Substitutions in a minibinder directed at MarR

The target was the multiple antibiotic resistance protein MarR from Gammaproteobacteria.

Target sequence: MSDKRISIASLRLRQKSNWPSMYEATHPAVLRILRASDIFMGQTAQSLKHLQLSHAEFDALATIRAQPAPYQISPTELCKTLLISSGGLTKLLYRLEAAGYITRPPSSEDRRSLLVQLSPKGKEIIESLVGPTKTLHTERLRNLTSEEQQQLDNLLDKVLADYES

Starting binder sequence: MIEEIRKLTDDELNDKINELGEDLYYIAVREGDPEAKVLLERSAKLYDKYSDSFEGVVFIYNFLYDANKNR

The predicted pose of the binder on its target:
């Protein structure tokens, strides 16, 4: 749905004309990555509304499901794995537990620590989102050929290399 | 102690907040402390209201620190 957000091309033309030092300081690829991230995160959030699931809750469930069975992870490791800063890990986990999507079994390594484990209901919900996720990812890249999608992935991997190692 | 948290990076401060939150959750839910449960729920509302600024995050830290202090 268009809300008249300026295109990156138009923003760049305005900067070139009115603020050339900022035009020279910025790169259109960086601006486009940021624009795409914002749009894609909004699309994911919208797709989750019918489940009353936030994007952060979806990311947490997906992260837990990605563990080996029985889909268990410490809160510390979960926090390090999430890409999105939330308003608090404990708030996120409390809500997921209240919805029945996770349980909090005790840690054998630290008696006061509670782990995070995917419940059968949580597993069913997060696995049901694979199809919609595939649809969103397909739609996001629909204007690229398969070769262009591979090239984009390779280039983004290079951009991220120093941050991910 | 409390003044030293202002020297932390945002990530370090958030890590400490999460540790205190998990400690409070344990007391509230596993030990069944009704006062801790009230404080835990209040902390969630404070995240909603104050987490978008550094001073708000410091306020949340201080709330959680005090909530755990005598437990």
């Amino acid at each position: 749905m268009s809300d008249k957000r300026i295109s990156i091309a138009s923003l760049r033309l305005r900067q070139k004309s009115n603020w050339p030092s900022m035009y020279e300081a910025t790169h259109p690829a960086v601006l486009r990555i940021l624009r795409a991230s914002d749009i894609f995160m909004g699309q994911t959030a919208q797709s989750l509304k019918h489940l009353q699931l936030s994007h952060a809750e979806f990311d947490a469930l997906a992260t837990i499901r990605a563990q080996p069975a029985p889909y268990q992870i410490s809160p510390t490791e979960l926090c390090k794995t999430l890409l999105i800063s939330s308003g608090g890990l404990t708030k996120l986990l409390y809500r997921l537990e209240a919805a029945g999507y996770i349980t909090r079994p005790p840690s054998s390594e630290d008696r006061r620590s509670l782990l995070v484990q995917l419940s059968p209901k949580g597993k069913e919900i997060i696995e049901s989102l694979v199809g919609p996720t595939k649809t969103l990812h397909t739609e996001r890249l629909r204007n690229l050929t398969s070769e262009e999608q591979q090239q984009l992935d390779n280039l983004l991997d290079k951009v991220l290399a120093d941050y991910e190692s | 102690m409390i003044e030293e948290i202002r020297k932390l990076t945002d990530d370090e401060l958030n890590d400490k907040i999460n540790e205190l939150g998990e400690d409070l959750y344990y007391i509230a839910v596993r030990e069944g402390d009704p006062e801790a449960k009230v404080l835990l729920e209040r902390s969630a509302k404070l995240y909603d209201k104050y987490s978008d600024s550094f001073e708000g995050v410091v306020f949340i830290y201080n709330f959680l620190y005090d909530a755990n202090k005598n437990r």

All structures and outcomes were obtained by computation, and none was measured experimentally.

In round 1, N18D and Y26F were introduced into the starting design, the initial baseline, and computed binding went down sharply. Binder Asn18 had rested against target Leu89 and hydrogen-bonded to its backbone, while binder Tyr26 had contacted target Arg112 and Leu114. The variant could not be placed reliably on MarR. Aspartate lacks the amide donor of asparagine, which may have mattered, but the effects of the two substitutions could not be separated.

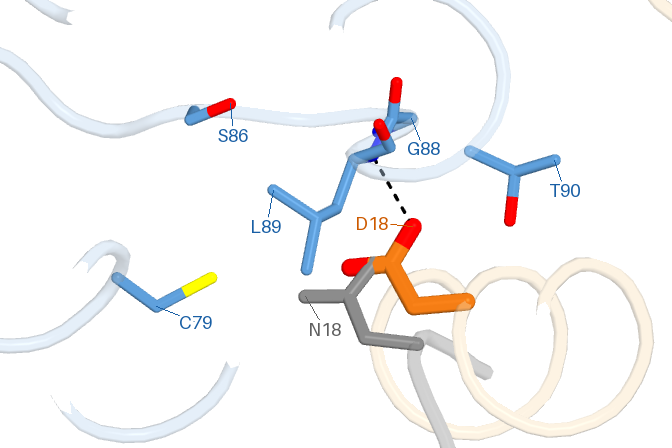
N18D near target Ser86, Leu89 and Thr90, with the old side chain in gray, the new one in orange and target residues in blue. Here and below, any dashes link polar atoms that lie close in one sampled model; the discussion ignores those that don't recur across predictions.

Round 2 combined E41R with Y47F and was computed to be strongly unfavorable. In the baseline, binder Glu41 touched and hydrogen-bonded to target Tyr94, and binder Tyr47 lay over target Gly87, Gly88 and Lys91. No dependable complex emerged. Reversing the charge at position 41, near a basic part of MarR, was one possible cause.

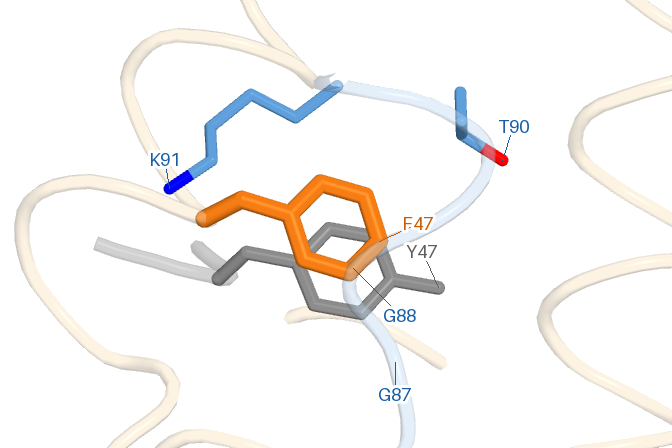
Y47F beside target Gly87, Gly88 and Lys91.

Round 3 introduced N14Q and A44F, and the variant was predicted to bind more tightly. On helix 3 of the binder, Ala44 had reached only target Lys91, whereas Phe44 also met Thr90 and Tyr94 of the same target helix. Binder residue 14 made only glancing contact before and after. The aromatic ring plausibly filled space that alanine had left open, although its contribution was not isolated. Both substitutions entered the baseline.

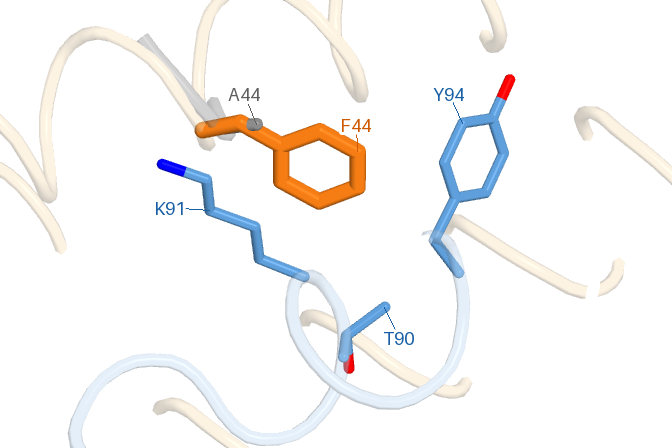
A44F with target Thr90, Lys91 and Tyr94.

With F44I and Y47I in round 4, computed binding went down. Binder Ile44 kept the partners of the phenylalanine, but Ile47 touched target Gly87 without reaching Gly88. On helix 2, binder Glu22 lost its hydrogen bonds to target Thr90, and the packing of binder Tyr25 shifted from target Tyr94 to Glu97. New contacts from binder Gln14 to target Ser85 and Ser86 did not compensate. Branched side chains may have fitted this surface less well than flat rings.

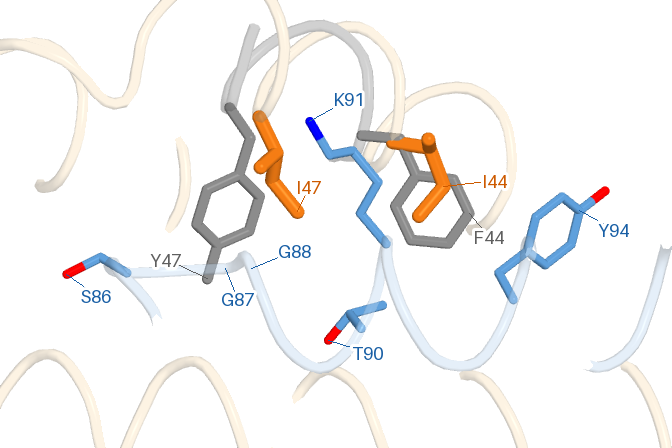
F44I and Y47I with target Gly87, Gly88, Thr90, Lys91 and Tyr94.

Round 5 tested E22F and Y25Q, which made the design much less likely to bind, by the model. Binder Glu22 had formed a salt bridge with target Arg104 and hydrogen bonds with Thr90. Binder Tyr25 had lain against target Tyr94 and Leu114 while hydrogen-bonding to Glu97. The variant had no reliable binding geometry, perhaps because helix 2 had given up both its charge pairing with target Arg104 and the ring at position 25.

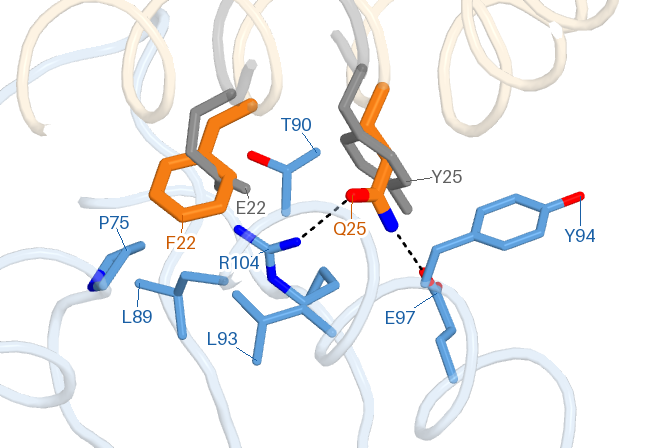
E22F and Y25Q among target Thr90, Tyr94, Glu97 and Arg104.

In round 6, N18H together with G21A was computed to be favorable. Binder His18 gave up the hydrogen bond from asparagine to the backbone of target Leu89, but packed against both Ser86 and Leu89. The methyl group of binder Ala21 settled on target Thr90, which glycine had only grazed. Binder Gln14 also engaged target Ser85, Ser86 and Gly87, although binder Glu22 lost contact with target Pro75 and its backbone hydrogen bond with Thr90. Closer packing and the greater helix propensity of alanine could each have contributed. Both substitutions were carried into the new baseline.

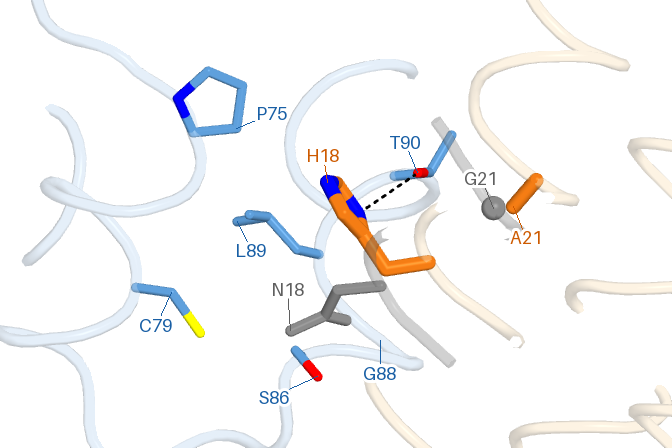
N18H and G21A near target Ser86, Leu89 and Thr90.

The round 7 variant, carrying E22D and Y25F, was predicted to bind far more weakly. No trustworthy complex was available for inspection. The shorter aspartate may have been unable to reach target Arg104 and Thr90, and phenylalanine lacked the hydroxyl with which binder Tyr25 could bond to target Glu97. Either change, though chemically conservative, could have been responsible.

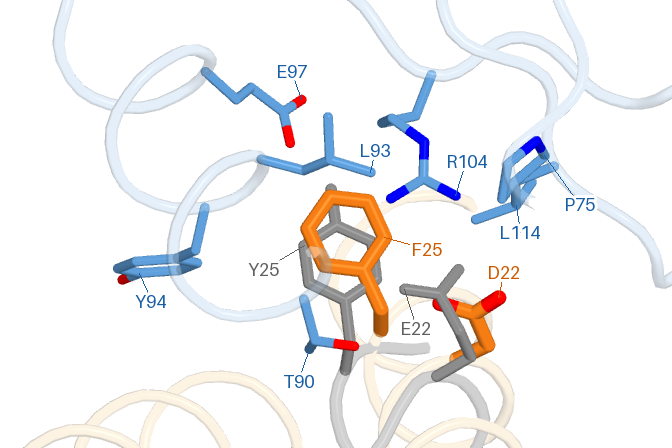
Y25F and E22D with target Thr90, Tyr94, Glu97 and Arg104.

Round 8 paired the reversion H18N with R30F, and computed binding fell. Binder Asn18 only skimmed target Cys79, Leu89 and Thr90, and binder Gln14 and Asp15 lost their hydrogen bonds with target Ser86. In the baseline, binder Arg30 formed a salt bridge with target Glu97 and bonded to the backbone of Arg104. Phenylalanine replaced these interactions with nonpolar contacts to target Pro106 and Leu114, which apparently did not offset the polar losses along helix 2.

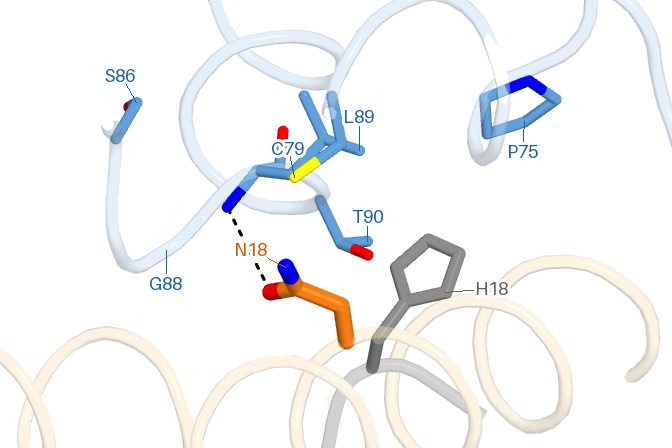
H18N near target Cys79, Ser86, Leu89 and Thr90.

Q14L and V58I, made in round 9, were computed to be unfavorable. Binder Leu14 retained a backbone hydrogen bond with target Ser86 and still touched Gly87, but it lost the contact with Ser85 and had no amide to bond to the Gly87 backbone. The salt bridge from binder Arg30 to target Glu97 also disappeared. Position 58, on helix 4 of the binder, had no persistent target contact with either side chain, so any effect there was probably indirect.

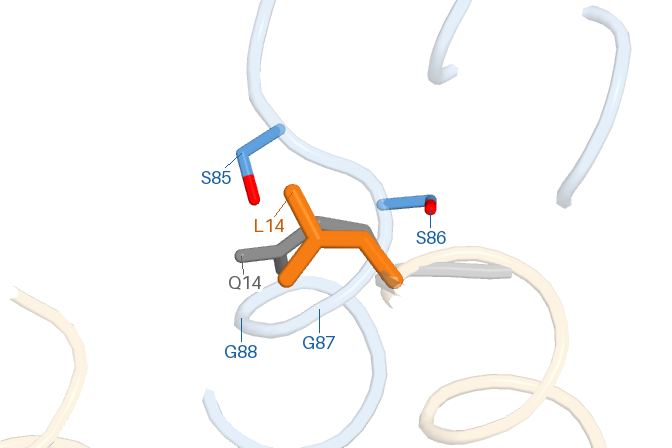
Q14L beside target Ser85, Ser86, Gly87 and Gly88.

Round 10 removed two hydroxyl groups through Y26F and Y47F, leaving a design predicted to bind more weakly. Binder Phe26 touched target Arg112 as well as Leu114. Binder Phe47 still covered target Gly87 and Gly88 but no longer hydrogen-bonded to the Gly88 backbone, and binder Arg30 again lost its pairing with target Glu97. Because ring packing survived, the missing polar interactions were the likelier explanation.

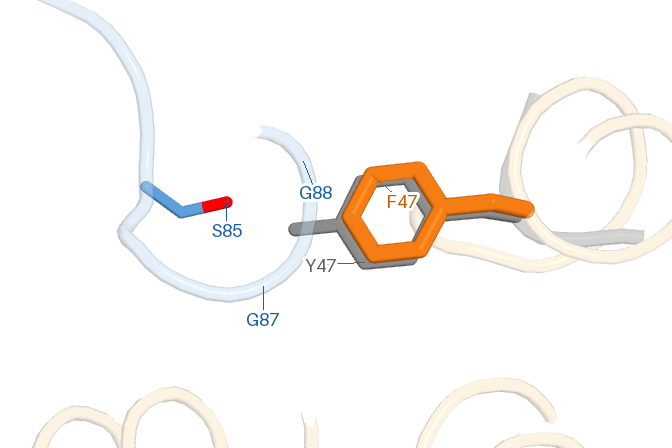
Y47F with target Ser85, Gly87 and Gly88.

After H18L and D48E in round 11, computed binding dropped steeply. Binder Glu48 preserved the salt bridge that aspartate had made with target Lys91. Binder Leu18 kept target Ser86 as a partner but exchanged Leu89 for Thr76, and binder Gln14 lost its hold on target Ser85 and Gly87. This suggested that the early part of helix 2 sat differently, although a cost from the longer acid at position 48 was not excluded.

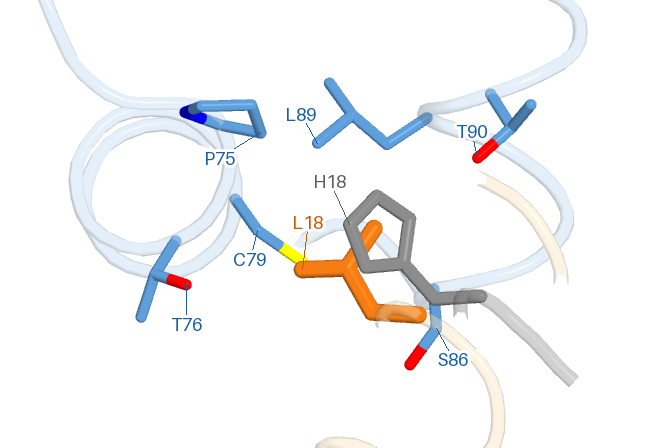
H18L among target Thr76, Ser86 and Leu89.

Round 12 combined I2F with Q14L, and by the model the design was much less likely to bind. As in round 9, binder Leu14 lacked the contact with target Ser85 and the hydrogen bond to the Gly87 backbone. Binder residue 2, on helix 1, had no lasting contact with MarR in either form. The contacts did not explain why the decline was larger this time.

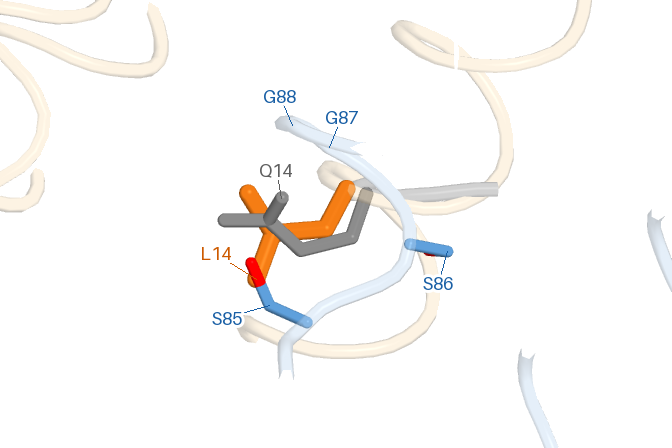
Q14L and the target segment from Ser85 to Gly88.

In round 13, D11H and E22Q lowered computed binding. Binder residue 11 remained at the fringe of target Ser86. Binder Gln22 made a hydrogen bond to target Arg104 in place of the salt bridge and no longer engaged Thr90. Together with rounds 5 and 7, this suggested that position 22 benefited from both the charge and the reach of glutamate.

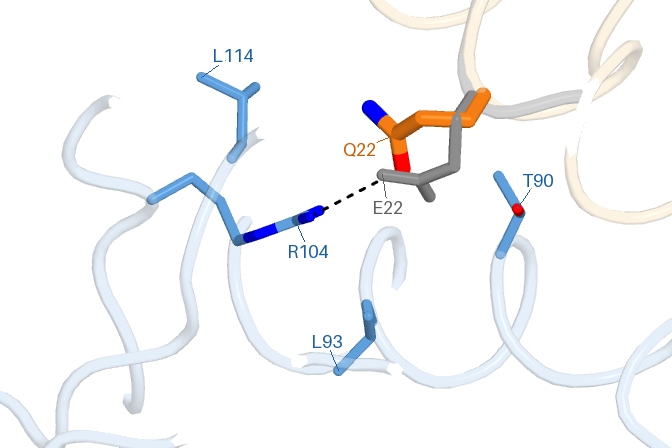
E22Q with target Thr90, Leu93, Arg104 and Leu114.

The substitutions of round 14, H18Y and Y25I, were computed to be highly unfavorable. Binder Tyr18 kept the partners of histidine and added target Pro75. Binder Ile25 contacted target Thr90 and Tyr94 but neither reached Leu114 nor bonded to Glu97. In addition, binder Glu22 parted from target Thr90, and binder Tyr26 from target Leu114. The losses clustered around position 25, though the bulkier ring at position 18 might also have displaced the helix.

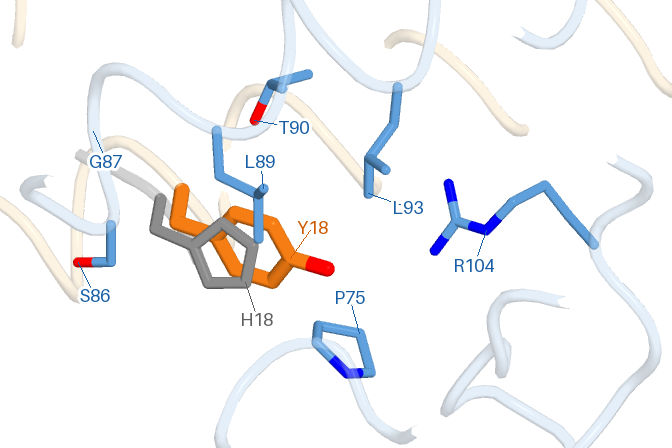
H18Y near target Pro75, Ser86, Leu89 and Thr90.

Round 15 placed L40I and Y47N on helix 3, and much weaker binding was predicted. Binder Leu40 had leaned on target Tyr94, whereas its isomer isoleucine made no stable contact. Binder Asn47 scarcely reached target Gly87 and Gly88 and lost the hydrogen bond to the latter. Glycines leave the backbone exposed, and asparagine was probably too small to cover it as tyrosine had.

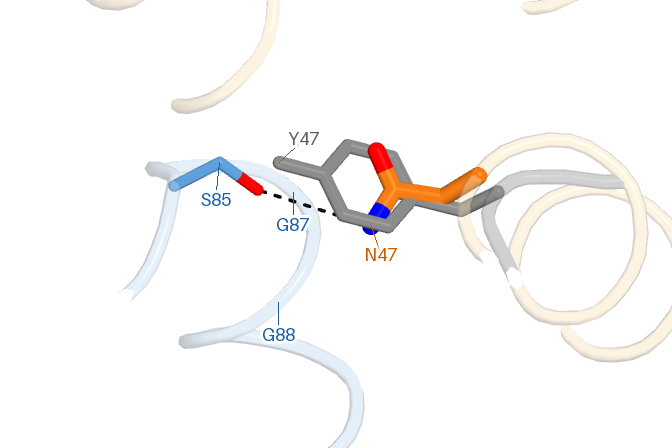
Y47N beside target Ser85, Gly87 and Gly88.

With H18L and K37S in round 16, computed binding went down markedly. Binder Lys37 had only brushed target Tyr94, so serine removed little direct contact. Binder Leu18 touched target Pro75, Thr76 and Ser86 but not Leu89. Binder Gln14 gained a hydrogen bond to target Ser86 while again losing Ser85 and Gly87. The resemblance to round 11 implicated leucine at position 18, although it was never tested alone.

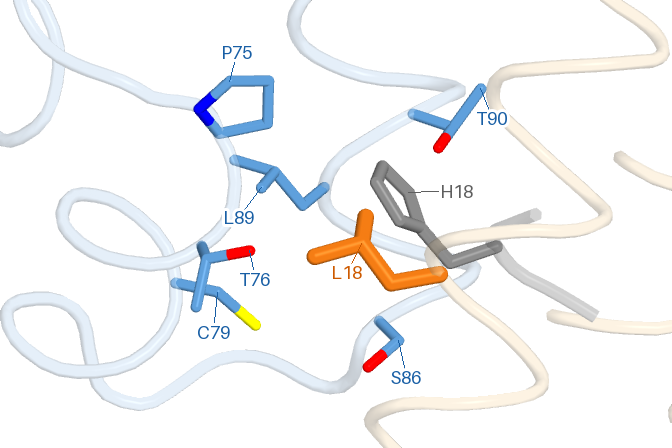
H18L with target Pro75, Thr76, Ser86 and Leu89.

Round 17 brought Q14L and Y47F together, and the variant was predicted to bind far more weakly. Binder Leu14 retained only its backbone hydrogen bond with target Ser86, and binder Ile17 lost contact with target Gly87. Binder Phe47 kept the ring packing of tyrosine. Neither new side chain could hydrogen-bond to the backbone of target Gly87 or Gly88, which may have left polar groups there covered but unsatisfied.

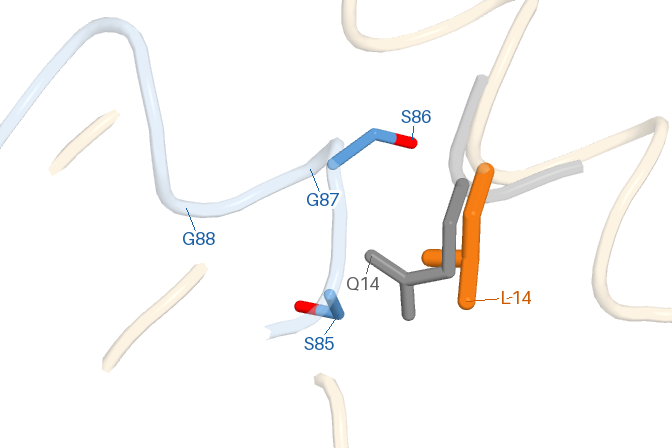
Q14L near target Ser85, Ser86 and Gly87.

The best design overall was the baseline established in round 6, which carried N14Q, N18H, G21A and A44F. It was predicted to bind much more tightly than the starting design, and its interface was modelled with confidence.

Final binder sequence: MIEEIRKLTDDELQDKIHELAEDLYYIAVREGDPEAKVLLERSFKLYDKYSDSFEGVVFIYNFLYDANKNR

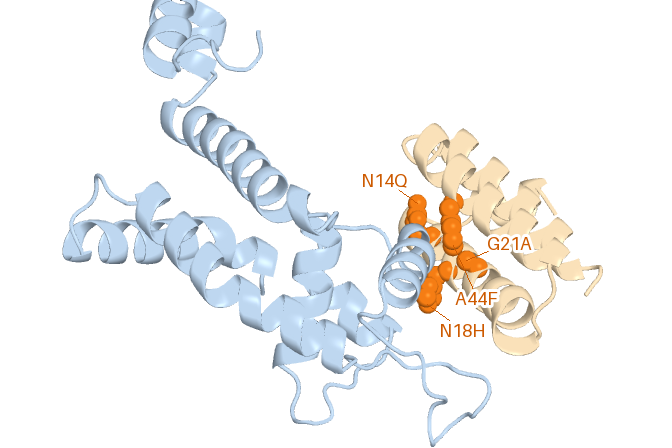
The final complex, with MarR in pale blue, the binder in pale orange and the side chains that differ from the start as orange spheres.

Overall, the predictions favored a binder whose helices 2 and 3 covered MarR from Ser85 to Glu97 and reached its loop residues Arg104 and Leu114. Because substitutions came in pairs, the preferences at single positions were inferred. Around target Ser85 to Leu89, the favored binder residues were Gln14, Asp15 and Tyr47 for hydrogen bonding, with Ile17 and His18 for packing. Against target Thr90, Lys91 and Tyr94, nonpolar contact came from the binder's small Ala21, aliphatic Leu40 and aromatic Phe44. Binder Glu22, Arg30 and Asp48 complemented the charges of target Arg104, Glu97 and Lys91, respectively. Binder Tyr25 and Glu41 hydrogen-bonded to target Glu97 and Tyr94, and binder Tyr25 and Tyr26 covered target Leu114.

The predictions disfavored variants that put leucine at binder position 14 or 18, shortened or neutralized Glu22, removed the hydroxyl of Tyr25 or Tyr47, or replaced the rings at positions 25, 44 and 47 with smaller side chains. They favored adding bulk where glycine or alanine had left room, while keeping the salt bridges and the hydrogen bonds to the target's glycine backbone.